# Study questions on a minibinder for thiamine-phosphate synthase

How does a small helical protein hold a surface that is greasy in one place and charged in the next? The target is thiamine-phosphate synthase from *Histophilus somni*, an enzyme of vitamin B1 synthesis. The site mixes small and medium hydrophobic side chains with acidic, basic and amide ones, so a binder must bury oil against oil while giving each charge a suitable partner. Every structure and every binding effect described here comes from computation, not from an experiment.

Target sequence: MQHKYDIATAMRLYFIAGSQDVTHFASDPADNLLSVLEQALQAGITCYQFREKGKRALQNPIAYKALAIACRNLCRKYKVPFVVNDDVALAVEIGADGIHVGQTDMPPHQVKRLCTGKCFVGTSVNTIEQGLIAQNDPNVDYFGVGPIFPTQSKEDAEPVLSPAFITQIRANHIDKPMVAIGGIKVKDVAMLMAKGANGVAVISAITQSNHIEKTVKELLR

Starting minibinder, 65 residues: MSVMSPEEEESMRKIRKFFNHAAENGYSFREAAELFYEELPDVLTSDRVINGGVDAFLEARAARQ

Here is the predicted structure of the unmutated complex.
């Protein structure tokens, strides 16, 4: 039986990565991802999103699925929710805890139907109008807002929103769990939380860290 | 949960052995995952069977650390 997660708590430190984010080491990027993820889990991240996409990601379908299963198993070992980015079919097939979809992906009600209500669903919010839609959609359990700061971690990043956008979201009575993403560093976390984020999502802050345990602990305070 | 068929049980034994061997001999996870289908063409690729291989690789990797 699937346990319910406290979604707001899961947003506290949300790690997003795929093998394409760990190509700067000498060993194979898939092995690097597993190593980085395990270190991040040991250090105390509260949610992980498997985001394996782009030209540098695994292209072999079997290897892609095996890597997703490996990441899911590591998350389960540490009792951290495992989220799949975009690929609803994969998420359902391997029993992901959550699914994250963008504005042009499958609508949240269909995602909930396909996972038989057993997964939590997140969406990306870049405008107040999108936030109001997400707030009023019973199928949306959380949303990500970003990029807050400039970032090169995603090739398809939207225009920078700035921290003021978080304040604006909450001023419009949009109160679902929210995770801030895009260019976030340790020094930014306290301010983003004070503006109303339930947590922060990071890619490079962890994948590029020379000391993952220390970085994760600093992101957690 | 469900009882594995004889075909799944055989696939599970083969894939676990393959992934364990790959990890013990220094093959990367990607190499193991991409090559097992060529090396084990009769193995079922159900989620349960693939998960068995993944577990074997991760267990062997953890034992080396």
């Amino acid at each position: 039986m699937q346990h319910k997660y406290d979604i707001a708590t899961a947003m506290r430190l949300y790690f997003i990565a795929g093998s394409q984010d760990v190509t700067h080491f000498a060993s194979d990027p898939a092995d690097n991802l597993l190593s980085v993820l395990e270190q991040a889990l040991q250090a105390g991240i509260t949610c992980y999103q498997f985001r394996e996409k782009g030209k540098r990601a695994l292209q072999n379908p079997i290897a892609y699925k095996a890597l997703a299963i490996a990441c899911r198993n590591l998350c389960r070992k540490y009792k951290v929710p495992f989220v799949v980015n975009d690929d609803v079919a994969l998420a359902v097939e391997i029993g992901a805890d959550g699914i994250h979809v963008g504005q042009t992906d499958m609508p949240p009600h269909q995602v909930k139907r396909l996972c038989t209500g057993k997964c939590f669903v997140g969406t990306s919010v870049n405008t107040i109008e999108q936030g109001l839609i997400a707030q009023n959609d019973p199928n949306v359990d959380y949303f990500g807002v970003g990029p807050i700061f400039p970032t090169q971690s995603k090739e398809d990043a939207e225009p920078v929103l700035s921290p003021a956008f978080i304040t604006q979201i909450r001023a419009n009575h949009i109160d679902k769990p929210m995770v801030a993403i895009g260019g976030i560093k340790v020094k930014d976390v306290a301010m983003l939380m004070a503006k109303g984020a339930n947590g922060v999502a990071v890619i490079s802050a962890i994948t590029q860290s020379n000391h993952i345990e220390k970085t994760v602990k600093e992101l957690l305070r | 949960m469900s009882v594995m068929s004889p075909e799944e049980e055989e696939s599970m034994r083969k894939i676990r052995k393959f992934f364990n061997h790959a990890a013990e001999n220094g093959y990367s996870f990607r190499e193991a995952a991409e090559l097992f289908y060529e090396e084990l063409p009769d193995v079922l690729t159900s989620d349960r069977v693939i998960n068995g291989g993944v577990d074997a690789f991760l267990e062997a990797r953890a034992a080396r650390q």

On the target, Leu34, Ile62, Ala66, Leu67, Ile69 and Ala70 supply the greasy surface. Asp28, Asp31 and Glu93 are acidic, Lys65 and Arg72 are basic, and Asn60 and Asn73 are polar. The binder faces them mainly with its helices 2 and 3. Each step below changes the reference, meaning the best design so far, and the starting design is the first reference.

1. Arg30 sits in helix 2 of the binder. What should follow from Arg30Lys, which keeps the positive charge but changes the group that bears it? The mutation is computed to be strongly unfavorable, and the reference stays as it is. Arg30 lies against the target's Asp28 and Leu58 and forms a salt bridge with Asp28. Lys30 has no reliably modelled position, so its contacts cannot be read. Since both residues are positively charged, charge alone probably does not account for arginine's advantage.

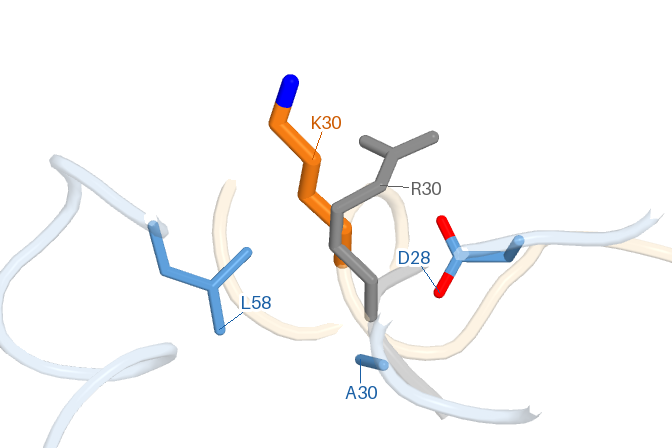
Close-up of Arg30Lys, with the old side chain in gray, the new one in orange, and the target's Asp28, Ala30 and Leu58 in blue. Only one of the repeated predictions is pictured each time, with dashes for its possible hydrogen bonds; the text follows the consensus of the predictions, so the two can differ.

2. Further along helix 2 is Tyr37. Does Tyr37His, which exchanges a large aromatic ring for a smaller, more polar one, help or hurt? It is predicted to be beneficial, and the design with His37 becomes the reference. Tyr37 rests on the target's Ile62, whereas His37 shows no steady contact with the target in this model. The contacts therefore do not explain the gain.

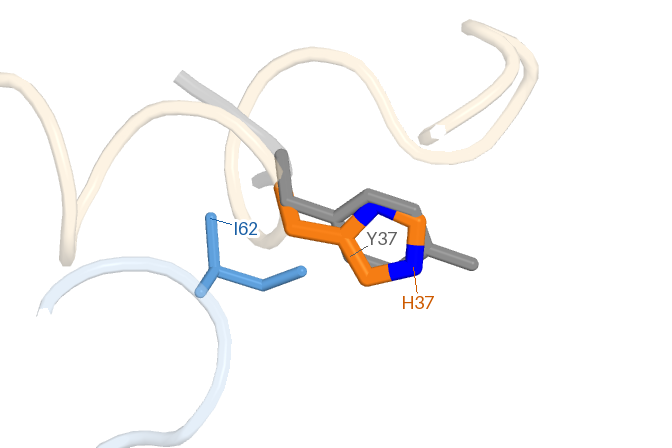
Close-up of Tyr37His, with the target's Ile62.

3. Two mutations now arrive together in helix 3: Asp47Glu, which lengthens an acidic side chain, and Asp55Ser, which removes a negative charge. How does the pair fare? Predicted binding is much stronger, and both changes enter the reference. Asp47 pairs with the target's Lys65 but also lies close to Glu93, another negative charge. Glu47 instead forms a salt bridge with Arg72 and contacts Ile69 and Ile94. At position 55, a hydrogen bond to Asn73 gives way to a faint contact. Relief from the repulsion near Glu93 may contribute, but the pair does not show how much each mutation adds.

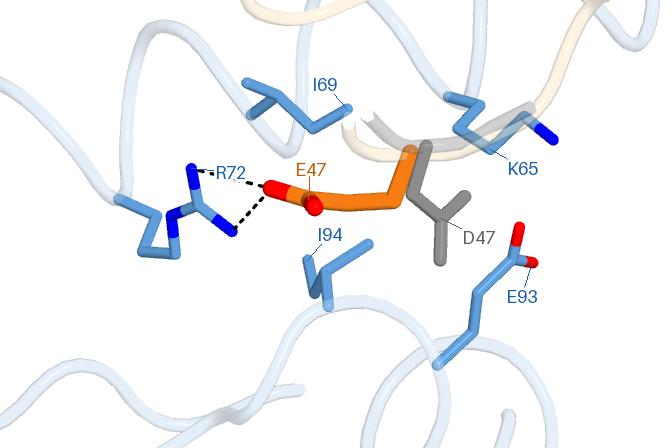
Close-up of Asp47Glu, with the target's Lys65, Ile69, Arg72, Glu93 and Ile94.

4. Consider Asn20Thr in helix 1 together with Phe36Ala in helix 2, the latter cutting a large aromatic side chain down to a methyl group. Is the double mutant better or worse than the reference? It is superior by the score, and it becomes the new reference. Neither Asn20 nor Thr20 steadily touches the target. Phe36 lies on the target's Ile62, and Ala36 gives that contact up. Meanwhile His37 gains a hydrogen bond to Asn60 and contacts with Asn60 and Pro61, while the backbone of Thr45 loses its hydrogen bond to Lys65. The smaller Ala36 may leave His37 more room, though the two mutations are not separated.

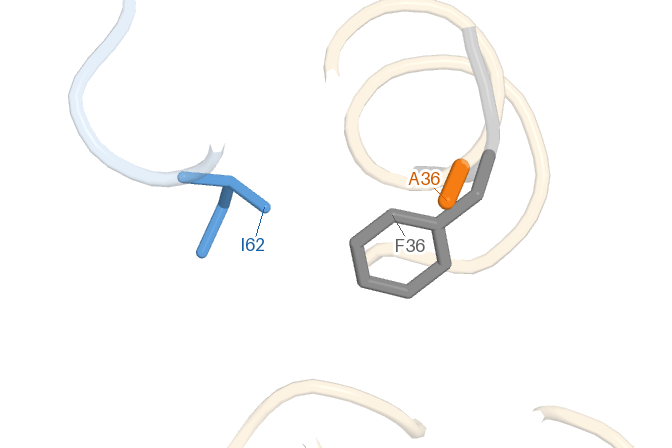
Close-up of Phe36Ala, with the target's Ile62.

5. What if two neighbors in helix 2 change at once, with Phe29Lys putting a charge in place of an aromatic ring and Arg30Glu reversing a charge? The pair is predicted to be highly deleterious, so the reference is kept. Phe29 lies among the target's Leu34, Ala66, Leu67 and Ala70, and its backbone hydrogen-bonds to Asp31. Arg30 makes the salt bridge with Asp28. Neither new side chain is placed reliably. A charged lysine is a poor match for a greasy patch, which may be part of the cause, but this step cannot divide the blame.

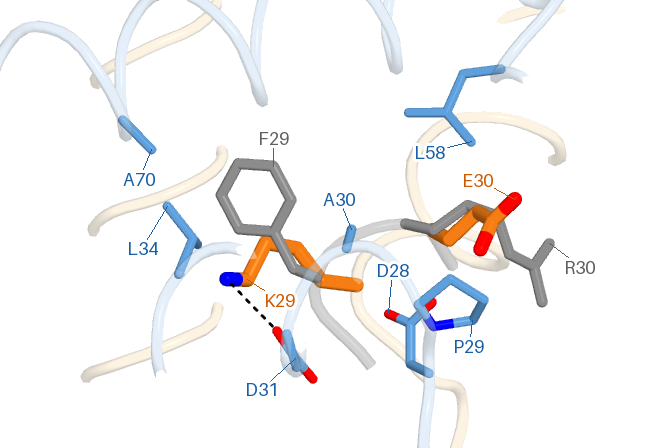
Close-up of Phe29Lys and Arg30Glu, with the target's Asp28, Pro29, Ala30, Asp31, Leu34, Leu58 and Ala70.

6. In helix 3, Glu47Asp shortens an acid and Ile50Val trims a hydrophobic side chain. Can the interface absorb both? Predicted binding is far weaker, and the reference does not change. Asp47 returns to Lys65 and to the neighborhood of the like-charged Glu93, giving up Arg72, Ile69 and Ile94. Val50 still meets the target's Ala66 and Ile69 but no longer reaches Lys65. New contacts from Asn51 to Arg72 and from Val54 to Ile69 do not make up the difference. Repulsion at Glu93 and the smaller side chain at position 50 are both plausible causes, and they remain entangled.

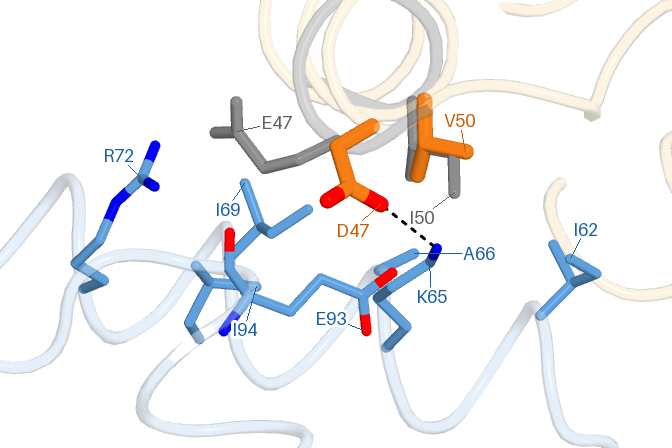
Close-up of Glu47Asp and Ile50Val, with the target's Ile62, Lys65, Ala66, Ile69, Arg72, Glu93 and Ile94.

7. Asn51 is also in helix 3. Could Asn51His, one polar side chain for a bulkier one, serve equally well? By the score it is greatly inferior, and the reference holds. Yet His51 keeps both contacts that Asn51 makes, lying against the target's Ile69 and hydrogen-bonding to Asn73. Nearby, Thr45 gains contacts with Ile62 and Lys65 while Leu44 loses Ile62. The listed contacts do not explain so large a loss; the greater bulk of histidine may be a factor.

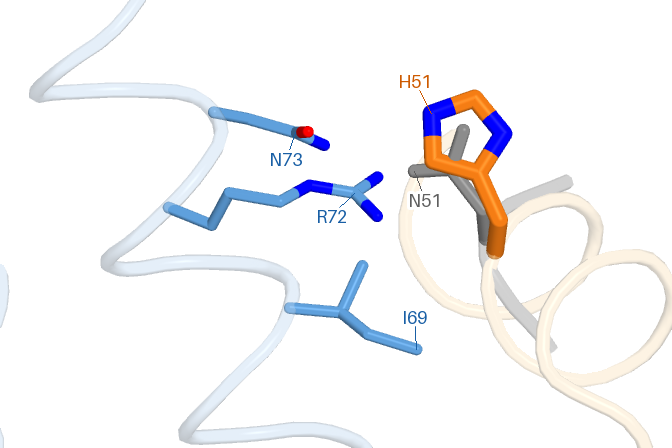
Close-up of Asn51His, with the target's Ile69, Arg72 and Asn73.

8. Next come two swaps of charge for grease: Glu34Ile in helix 2 and Arg61Ile in helix 3. What is the combined effect? It is computed to be very unfavorable, leaving the reference in place. Ile34 still rests on the target's Asn60, as Glu34 does. Arg61, however, forms a salt bridge with Asp31, and Ile61 has no steady contact at all. Losing that charge pair is a likely contributor, although Glu34Ile cannot be cleared from a joint result.

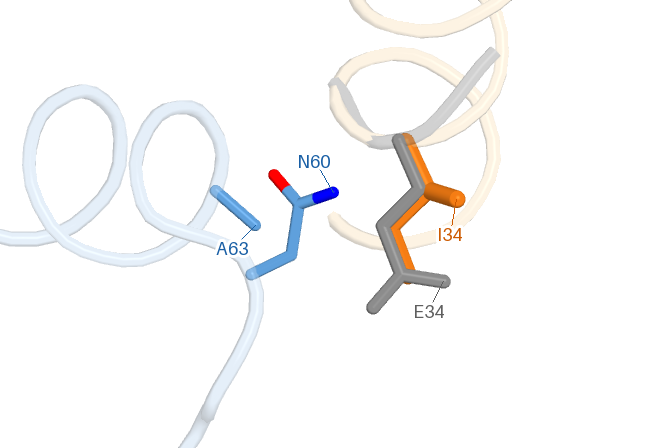
Close-up of Glu34Ile, with the target's Asn60 and Ala63.

9. Ile50Leu, in helix 3, keeps the size and greasiness of the side chain but changes its branching. Does the shape matter here? The mutation is predicted to be neutral, so the reference is retained. Leu50 meets the same target residues as Ile50, namely Lys65, Ala66 and Ile69, and Val54 adds a contact with Ile69. Similar size and hydrophobicity probably explain the similar result.

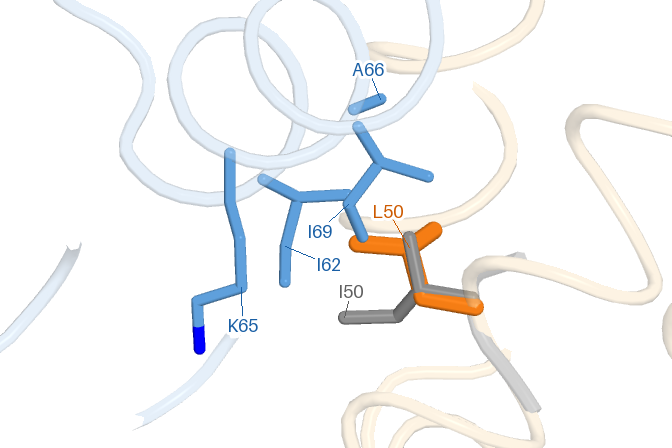
Close-up of Ile50Leu, with the target's Ile62, Lys65, Ala66 and Ile69.

10. At the same position, Ile50Gln keeps a fairly long side chain but makes it polar. What does that do? It is predicted to be severely deleterious, and Ile50 stays in the reference. The firm contacts with the target's Lys65, Ala66 and Ile69 shrink to slight ones with Ile62, Lys65 and Ile69. His37 also loses its contacts with Asn60 and Pro61, while Asn51 gains a hydrogen bond to Arg72. A polar amide is likely a poor substitute for a greasy side chain against Ala66 and Ile69.

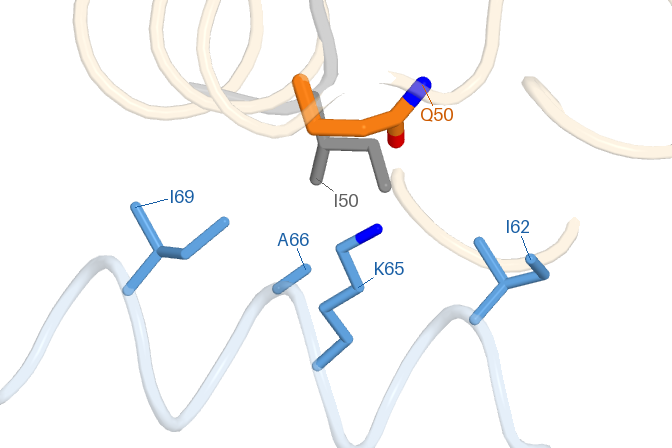
Close-up of Ile50Gln, with the target's Ile62, Lys65, Ala66 and Ile69.

11. Suppose Arg30Glu in helix 2 is made on its own, with Phe29 left intact. How does it compare with the reference? Predicted binding is much weaker, and the reference survives. Glu30 still touches the target's Leu58, but the salt bridge with Asp28 is replaced by two negative charges close together. Ser28 gains a hydrogen bond to Asp28, which does not rescue the design. Charge repulsion is the natural inference. This single change is enough for a large loss, so Arg30Glu could account for much of step 5, though Phe29Lys remains untested alone.

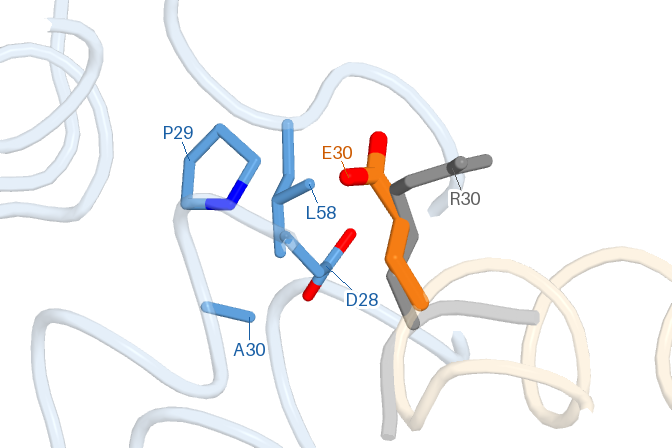
Close-up of Arg30Glu, with the target's Asp28, Pro29, Ala30 and Leu58.

12. Leu44 sits in the loop before helix 3. Would Leu44Trp, with its much larger aromatic surface, be a gain or a loss? The mutation is computed to be unfavorable, and the reference remains. Leu44 rests on the target's Ile62, but Trp44 makes no steady contact with the target. Tryptophan may simply be too bulky for this spot.

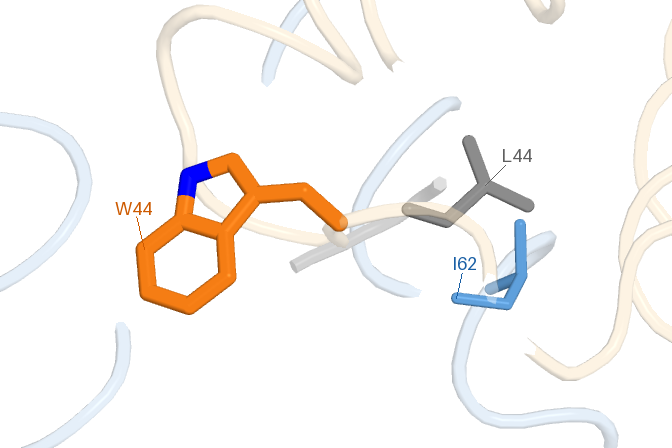
Close-up of Leu44Trp, with the target's Ile62.

13. What does Ser55His do in helix 3, where a small polar residue becomes a larger one? Its predicted effect is close to nil, and the reference keeps Ser55. Both side chains meet the target's Asn73 only faintly, which fits a position with little influence. Around them, the backbones of Thr45 and Glu47 gain hydrogen bonds to Lys65 and Glu93, and Thr45 replaces Leu44 at Ile62.

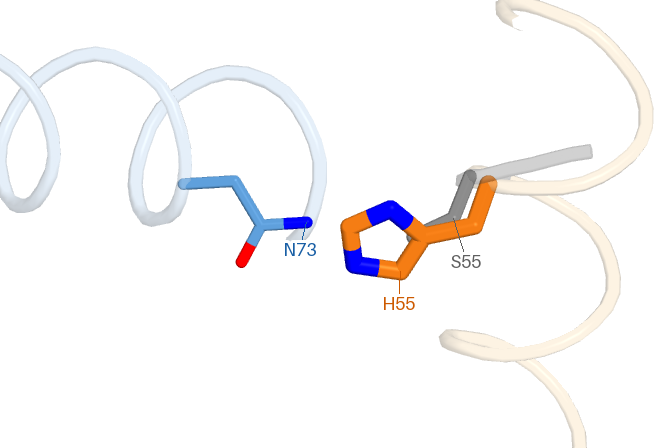
Close-up of Ser55His, with the target's Asn73.

14. Helix 3 takes another pair: Glu47Asp, seen before in different company, and Leu58Arg, which puts a positive charge where a greasy side chain was. Better or worse? The double mutant is inferior by the score, so the reference stands. Asp47 again trades Arg72 for Lys65 and the nearby Glu93. Arg58 contacts the target's Leu34 and forms a salt bridge with the target's Glu38, where Leu58 has only light contact with Leu34 and Ala70. The new salt bridge does not bring a net gain, and the renewed repulsion at Glu93 may be one reason.

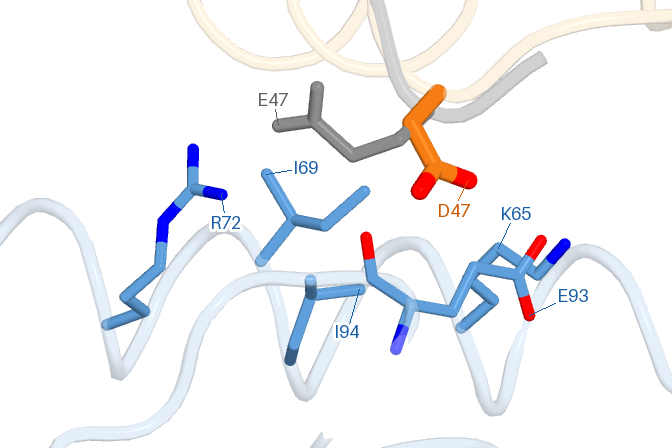
Close-up of Glu47Asp, with the target's Lys65, Ile69, Arg72, Glu93 and Ile94.

15. Now Glu34Met in helix 2 joins Leu58Trp in helix 3, so both positions become large and hydrophobic. Does the added grease pay? Predicted binding is weaker, and neither change is adopted. Met34 still lies on the target's Asn60, Trp58 settles on Leu34, and Ser28 gains a hydrogen bond to Asp28. On contacts alone this looks no poorer than the reference, so the loss is unexplained and cannot be assigned to either mutation.

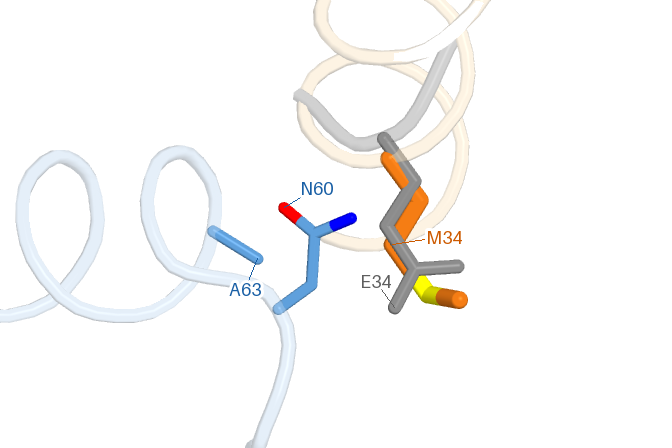
Close-up of Glu34Met, with the target's Asn60 and Ala63.

16. Finally for helix 2, Arg30His offers a smaller side chain that is often uncharged. Can it stand in for arginine? It is predicted to be deleterious, and the reference is unchanged. His30 keeps its contact with the target's Leu58 but loses Asp28 entirely, salt bridge included. His37 also drops its hydrogen bond to Asn60. The weaker positive character of histidine probably costs the pairing with Asp28.

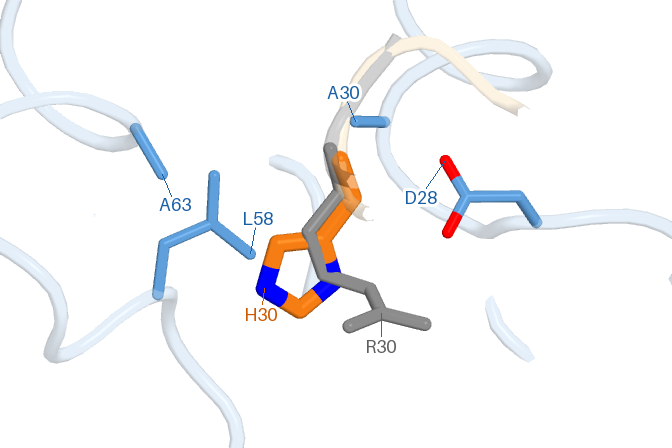
Close-up of Arg30His, with the target's Asp28, Ala30, Leu58 and Ala63.

The best design overall is therefore the reference set at step 4, with Thr20, Ala36, His37, Glu47 and Ser55. Its predicted binding is much stronger than that of the starting design.

Final sequence: MSVMSPEEEESMRKIRKFFTHAAENGYSFREAAELAHEELPDVLTSERVINGGVSAFLEARAARQ

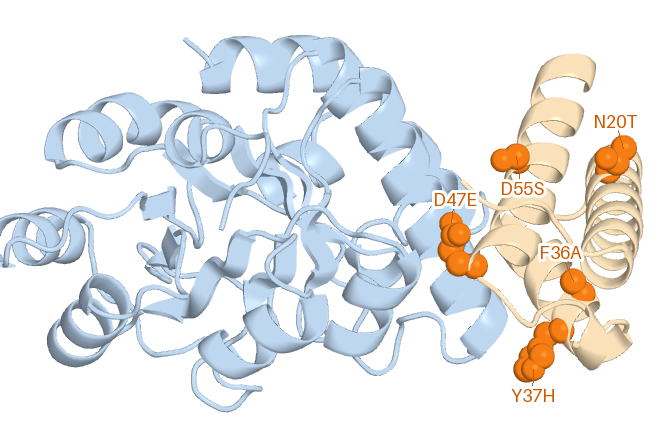
The whole final complex, with the target in pale blue, the binder in pale orange, and the side chains that differ from the start as orange spheres.

What does this target want from a binder? The predictions favor arginine at position 30, facing the target's Asp28: lysine, histidine and glutamate all score worse there. They favor a greasy side chain of full size at position 50, against Ala66 and Ile69. Leucine equals isoleucine, glutamine is much worse, and valine is doubtful because it was tried only alongside Glu47Asp. Asn51 and Leu44 also look worth keeping, since the one larger replacement tried at each is predicted to weaken binding.

Other lessons are less certain because mutations came together. Glutamate at position 47, paired with Arg72, looks preferable to aspartate near Glu93, yet every test of that position included a second change. Phe29 on its greasy patch and Arg61 beside Asp31 make sensible contacts, but neither was tested alone. Replacements at positions 34 and 58 appear only in losing pairs, so they call for caution rather than a rule. His37 is favored over tyrosine, for reasons the contacts leave open, while position 55 tolerates serine or histidine.

In short, the predictions favor placing positive charge by Asp28, keeping the center of helix 3 hydrophobic, and holding acids away from Glu93. They advise against assuming that extra bulk, or one added salt bridge, will improve the whole.